The target was a NifU C-terminal domain-containing protein of the NIF FeS cluster assembly system, from Chloroflexota: MGDQAPQFSTEEQIRALIEQLSAYIETYHGGSVDFVAFDGKVVQVRLGGACLGCPLSPVTLKGWVEGTVRQFFPDVTVEAVEVAPGGASL

The starting design was an 89-residue minibinder: SEEERIADRIMELAEEFAKRGGSPRGLAREMRDLAEENLSGYDESRFNEGFAEMLASNAIMAYKKRRSARKKEAYRRVLRQFLAKLKRQ

Predicted structure:
Amino acid sequence: MGDQAPQFSTEEQIRALIEQLSAYIETYHGGSVDFVAFDGKVVQVRLGGACLGCPLSPVTLKGWVEGTVRQFFPDVTVEAVEVAPGGASL
Amino acid sequence: SEEERIADRIMELAEEFAKRGGSPRGLAREMRDLAEENLSGYDESRFNEGFAEMLASNAIMAYKKRRSARKKEAYRRVLRQFLAKLKRQ
């Protein structure tokens, strides 16, 4: 039964969408949005670049990403995960 | 596939738009025309103009900023997925 090529999964579609949103944000704000994971209902993203130090709130950026994703996938929500630690704090 | 051919055509147009200063909205219009003309099962109610304009902007900027072949291939992949979602099933 699995001998046919798989169709594009929802995760693959969401990952591609996040990549496009990130390219757009990079152009206008210098930040980034990276896909981390998708469990079937929640997309986890990591906000990076100028988003962390710019006047644009991470909450506002996450809301914009979520709103855009939900236009195509109404049952999906977006969570921002912590930015990876910025090196060893010792 | 027909999505691949249309996506390739869109990227060709994006390069042309980048050279002549064409607008993302103009390219989005071309994307709609190409989909309507070439996609089996095209459902016009599924065409999200705001998202298409964003994809168009990214494609044009990929050529303006001389993005890598890998990056342009990523844009092409998203275009294929966008086109596939315009079909009624």
């Amino acid at each position: 039964m699995g001998d046919q090529a798989p169709q594009f999964s929802t995760e693959e579609q969401i990952r591609a969408l996040i990549e496009q949103l990130s390219a757009y944000i990079e152009t206008y704000h210098g930040g980034s949005v990276d896909f981390v994971a998708f469990d079937g209902k929640v997309v986890q993203v990591r906000l990076g670049g100028a988003c962390l130090g710019c006047p644009l709130s991470p909450v506002t950026l996450k809301g914009w990403v979520e709103g855009t994703v939900r236009q195509f996938f109404p049952d999906v929500t977006v969570e921002a995960v912590e930015v990876a630690p910025g090196g060893a704090s010792l | 596939s027909e999505e691949e051919r249309i996506a390739d055509r869109i990227m060709e147009l994006a390069e042309e738009f980048a050279k002549r200063g064409g607008s993302p909205r103009g390219l989005a219009r071309e994307m709609r025309d190409l989909a309507e003309e070439n996609l089996s099962g095209y459902d016009e109610s599924r065409f999200n103009e705001g998202f298409a304009e964003m994809l168009a902007s990214n494609a044009i900027m990929a050529y303006k900023k001389r993005r890598s072949a890998r990056k342009k291939e990523a844009y092409r992949r998203v275009l294929r997925q966008f086109l596939a979602k315009l079909k009624r099933q």

The target site was mostly helical. It combined hydrophobic residues, including Leu17, Leu21, Tyr24, Trp64 and Phe72, with polar ones such as Gln13, Gln20 and Gln71, while loops supplied Phe8 and Phe73. The binder met this surface mainly through helices 3 and 4. All structures, and the effect of each change on binding, were computed rather than measured.

The first design carried K85E, and predicted binding was weaker than at the start. On helix 4, Lys85 had rested against the target's Phe72, but with glutamate the binder could not be placed reliably. Lysine's long aliphatic stem or its positive charge may have suited that aromatic ring. The starting sequence remained the working design.

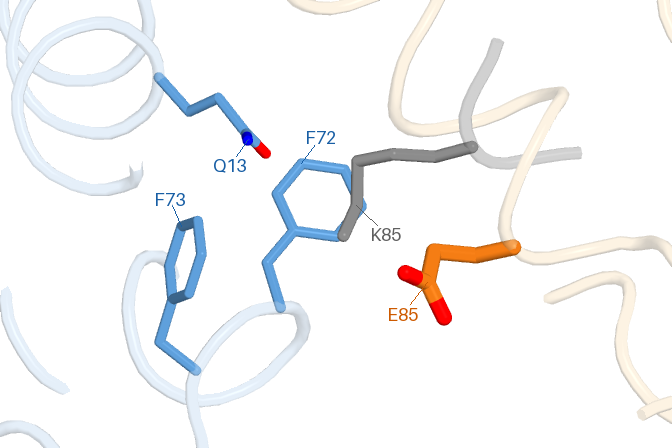
K85E beside target Gln13, Phe72 and Phe73, with the old side chain in gray, the new in orange and target residues in blue. Only one of the repeated predictions is pictured each time, with dashes for its possible hydrogen bonds; some don't hold up in repeat predictions, and the text doesn't count them.

With Q81L, also on helix 4, the modelled interaction became much stronger. Glutamine had lain against the target's Phe8 and Gln13, whereas leucine met Phe72. Pairing a nonpolar side chain with that ring probably outweighed the packing that the binder's Leu55 and Asn58 lost with target Gln20. This became the working design.

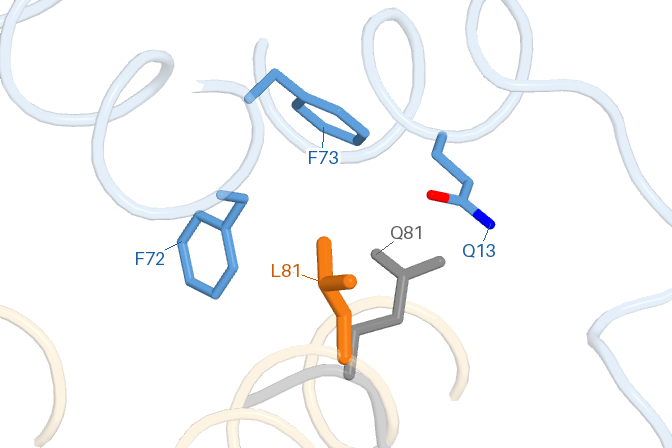
Q81L with target Gln13, Phe72 and Phe73, the old binder superimposed on the new pose.

K85M weakened predicted binding and was set aside. Methionine kept lysine's contact with target Phe72, so touching the ring was apparently not enough. Elsewhere, binder Leu55 regained target Gln20, while binder Val78 lost target Leu17. Both replacements at position 85 removed a positive charge, which suggests that the charge mattered.

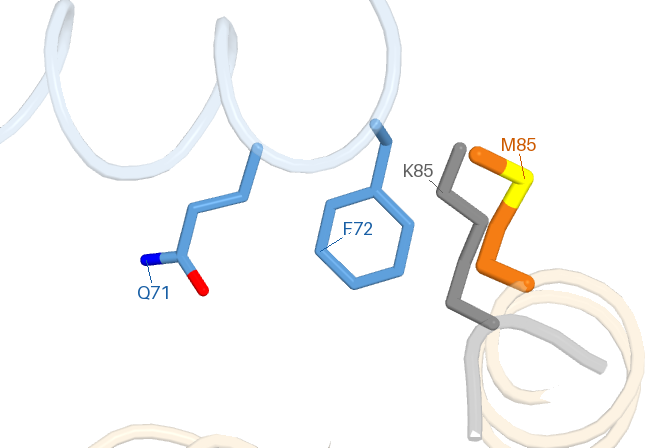
K85M beside target Gln71 and Phe72.

The loop change N48Y also gave a weaker modelled interaction and was dropped. Asparagine and tyrosine each only grazed the target's Gln71. The large ring thus found no new partner, although the contacts did not explain why it did worse.

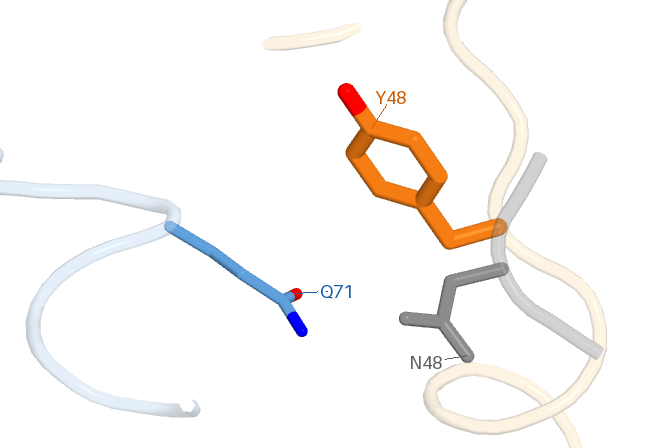
N48Y near target Gln71.

When M54G was made in helix 3, predicted binding fell sharply. Met54 had reached the target's Leu21, Tyr24 and Trp64, and the glycine design had no dependable bound arrangement. Removing the side chain probably left that hydrophobic patch uncovered, and glycine's flexibility may also have loosened the helix. Methionine was retained.

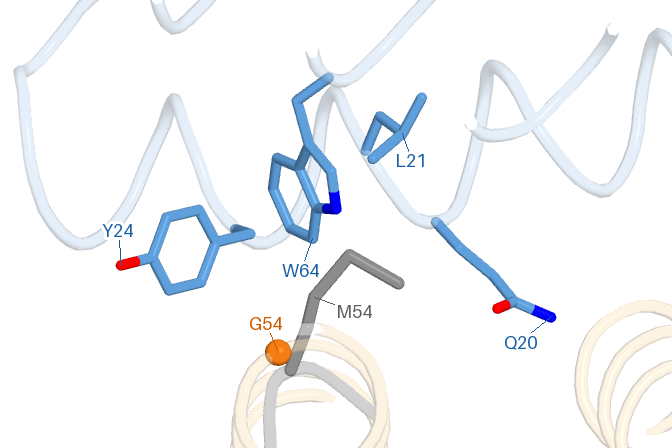
M54G with target Gln20, Leu21, Tyr24 and Trp64.

M61L, further along helix 3, left the modelled interaction about the same. Leucine sat against target Thr27, which methionine had only brushed. The binder also gained a salt bridge from Arg70 to target Glu19 and a contact from Lys85 to target Gln71. These additions brought no clear benefit, and the change was not kept.

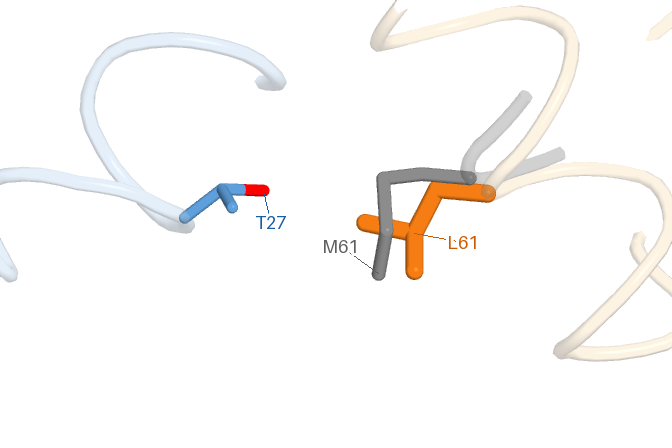
M61L beside target Thr27.

Predicted binding was far weaker after N58Q. From helix 3, Asn58 had formed hydrogen bonds to the target backbone at Gln20 and Tyr24 and to the Gln20 side chain, while also leaning on Tyr24. The glutamine design could not be positioned with confidence. Glutamine offers the same amide on a longer stem, so the result suggests that these bonds depended on precise reach. Asn58 stayed.

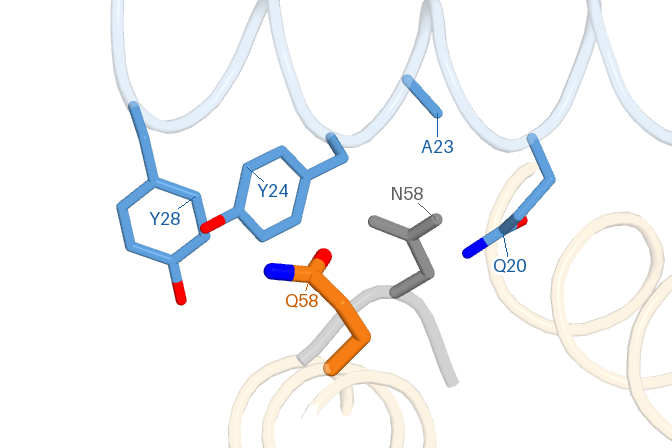
N58Q with target Gln20, Ala23, Tyr24 and Tyr28.

R67Y, in a binder loop, made the modelled interaction weaker and was discarded. Arginine had been in marginal contact with target Glu26, its salt-bridge partner in the starting design. Tyrosine held no consistent contact with the target, although binder Leu55 regained target Gln20. The loss of a loose electrostatic attraction is a plausible cause.

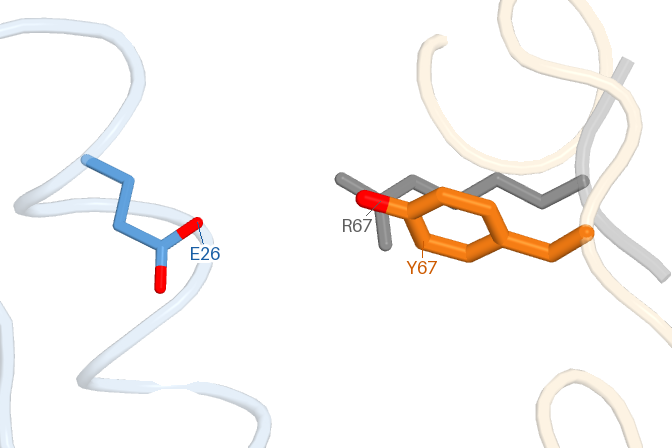
R67Y near target Glu26.

On helix 4, R77W lowered predicted binding. Tryptophan kept arginine's contact with target Phe8 and added Gln13. Meanwhile binder Asn58 gained packing with target Gln20, but binder Phe51 lost target Leu17. The bulky indole may have been accommodated at the expense of the fit elsewhere, and the working design was left as it was.

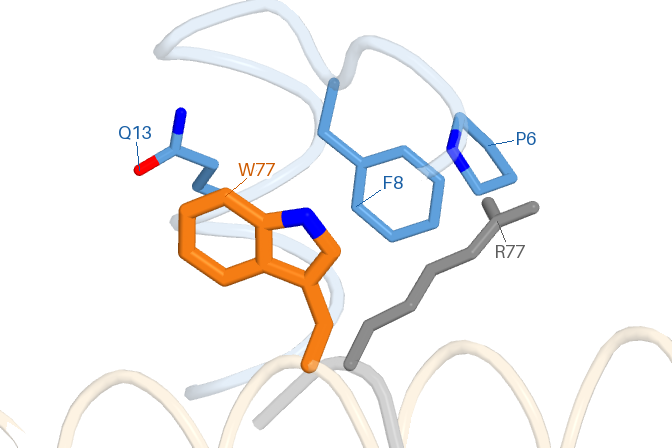
R77W with target Pro6, Phe8 and Gln13.

F51L made little difference to the modelled interaction. Phe51, on helix 3, had spanned the target's Leu17, Thr68 and Phe72, of which leucine reached only Phe72. A new contact between binder Phe82 and that same ring may have compensated. Phenylalanine was carried forward.

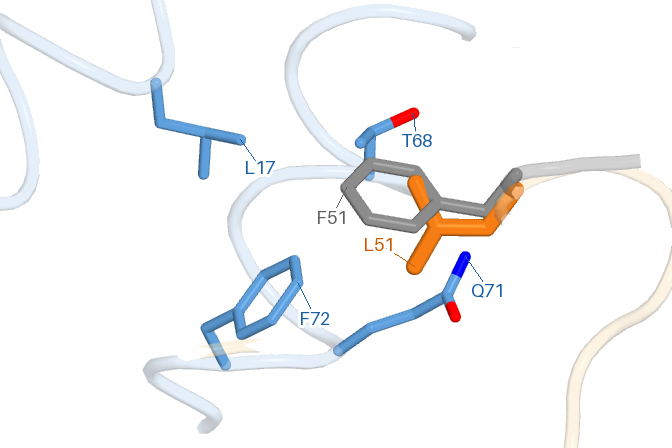
F51L with target Leu17, Thr68, Gln71 and Phe72.

The next design, N58F, had much weaker predicted binding and was rejected. No reliable complex emerged to replace the one in which Asn58 bonded to target Gln20 and Tyr24. A phenyl ring is much larger than an amide and cannot make those hydrogen bonds. Together with N58Q, this pointed to a need for a side chain both short and polar.

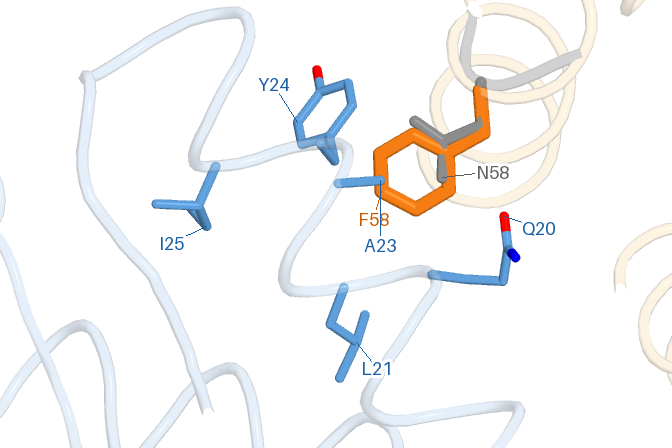
N58F superimposed on the earlier design's pose, with target Gln20, Leu21, Ala23, Tyr24 and Ile25.

The modelled interaction weakened with V78N, on helix 4. Valine had nestled against the target's Ala16, Leu17 and Gln20. Asparagine lost Leu17 but formed hydrogen bonds to target Glu19 and the Ala16 backbone, and the binder shifted. Its Asn58 and Tyr75 now met target Ala23 and its Leu55 met Gln20, while its Ser57 left target Tyr24 and its Tyr75 left Gln20. The new bonds probably did not repay the cost of burying an amide in place of a nonpolar group, and valine was kept.

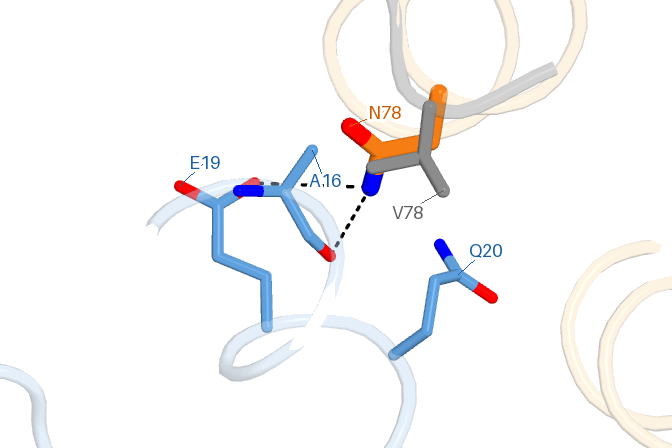
V78N with target Ala16, Glu19 and Gln20, the old binder superimposed on the new pose.

Y75I, on the same helix, made predicted binding far stronger. Tyrosine had pressed against target Gln20, which isoleucine touched only lightly. Elsewhere, binder Leu55 gained contact with Gln20, and binder Lys85 with target Gln71. The local contact did not explain the gain, but the smaller side chain may have let both helices settle better. The working design now carried Q81L and Y75I.

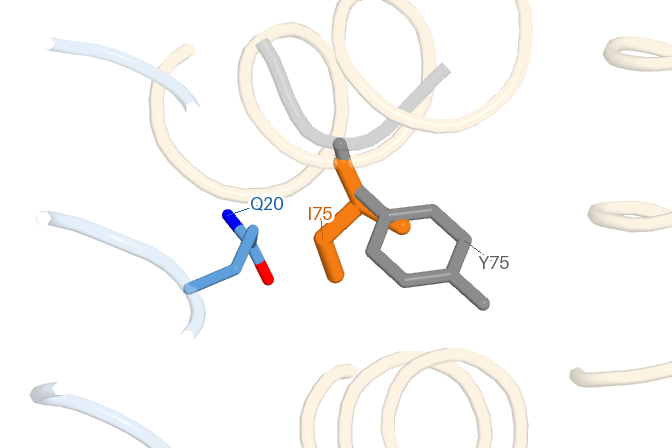
Y75I beside target Gln20.

Adding R77I strengthened the modelled interaction further. Where arginine had met only target Phe8, isoleucine met Phe8, Gln13 and Ala16. Binder Leu81 also reached target Phe73, although binder Asn58 stopped leaning on target Tyr24. Since tryptophan had done worse in an earlier background, this position appeared to favor a compact hydrophobic group over sheer bulk. R77I joined the working design.

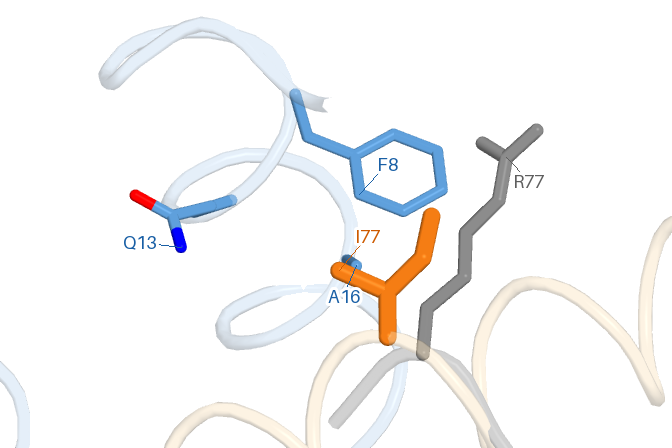
R77I with target Phe8, Gln13 and Ala16.

With N48D, predicted binding was essentially unchanged. In the working design, the loop residue Asn48 now formed a hydrogen bond to target Gln71, whereas aspartate made only a glancing contact. Neither that bond nor the added charge seemed to matter much, and the change was not adopted.

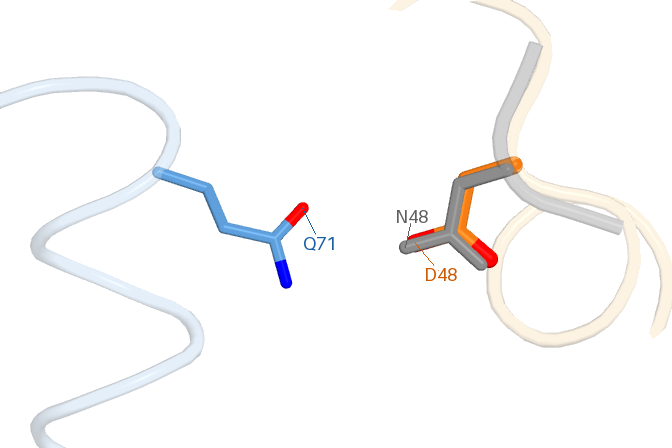
N48D near target Gln71.

N48S likewise preserved the modelled interaction and was not kept. Serine gave up the bond to target Gln71 and found no lasting partner, while binder Arg80 gained contact with target Phe8. Position 48 thus seemed to tolerate small polar residues, even though the larger tyrosine had been unfavorable earlier.

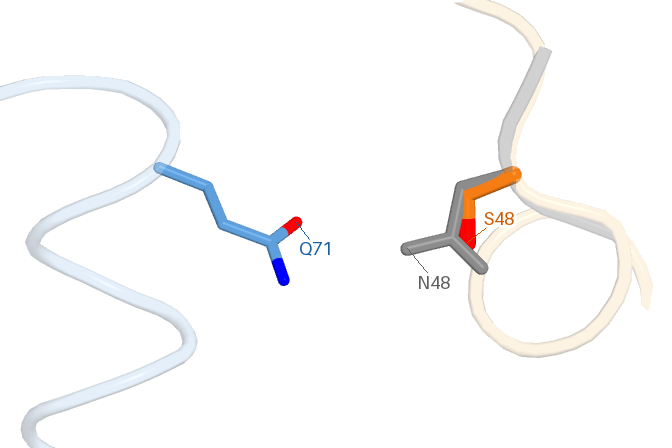
N48S near target Gln71.

The best design overall combined Y75I, R77I and Q81L. Its interface was predicted with confidence, and its modelled interaction was far stronger than that of the start.

Its sequence was: SEEERIADRIMELAEEFAKRGGSPRGLAREMRDLAEENLSGYDESRFNEGFAEMLASNAIMAYKKRRSARKKEAIRIVLRLFLAKLKRQ

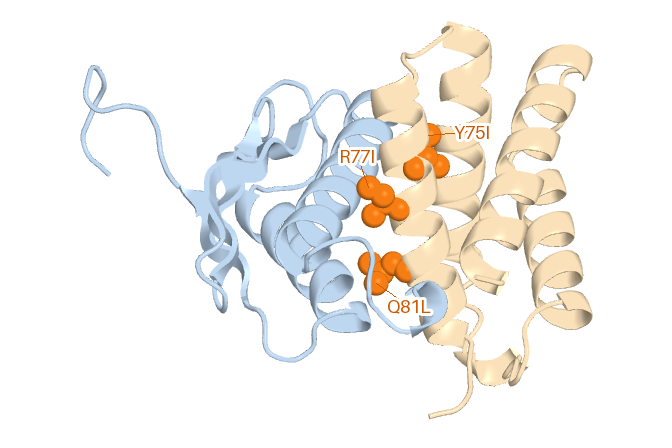
The whole final complex, with the target in pale blue, the binder in pale orange and the side chains changed by Y75I, R77I and Q81L as orange spheres.

Against this target, the predictions favored compact aliphatic side chains along binder helix 4. Ile77 covered the target's Phe8, Gln13 and Ala16, Val78 its Ala16, Leu17 and Gln20, and Leu81 its Phe72 and Phe73, with Ile75 beside its Gln20. At position 85, next to target Gln71 and Phe72, lysine was preferred to methionine or glutamate.

On binder helix 3, they favored hydrophobic Met54 over target Leu21 and Tyr24, and the short amide of Asn58 bonded to the backbone and side chain of target Gln20. Binder position 51 accepted phenylalanine or leucine, position 61 methionine or leucine, and loop position 48 small polar residues. The final interface also held a hydrogen bond from binder Ser57 to target Tyr28 and a salt bridge from binder Arg70 to target Glu19, but neither position was varied.

The changes the predictions most disfavored were stripping the side chain from binder position 54 and enlarging the one at 58. They also argued against a polar amide at 78 or 81, large aromatic rings at 48, 67, 75 or 77, and loss of the positive charge at 85.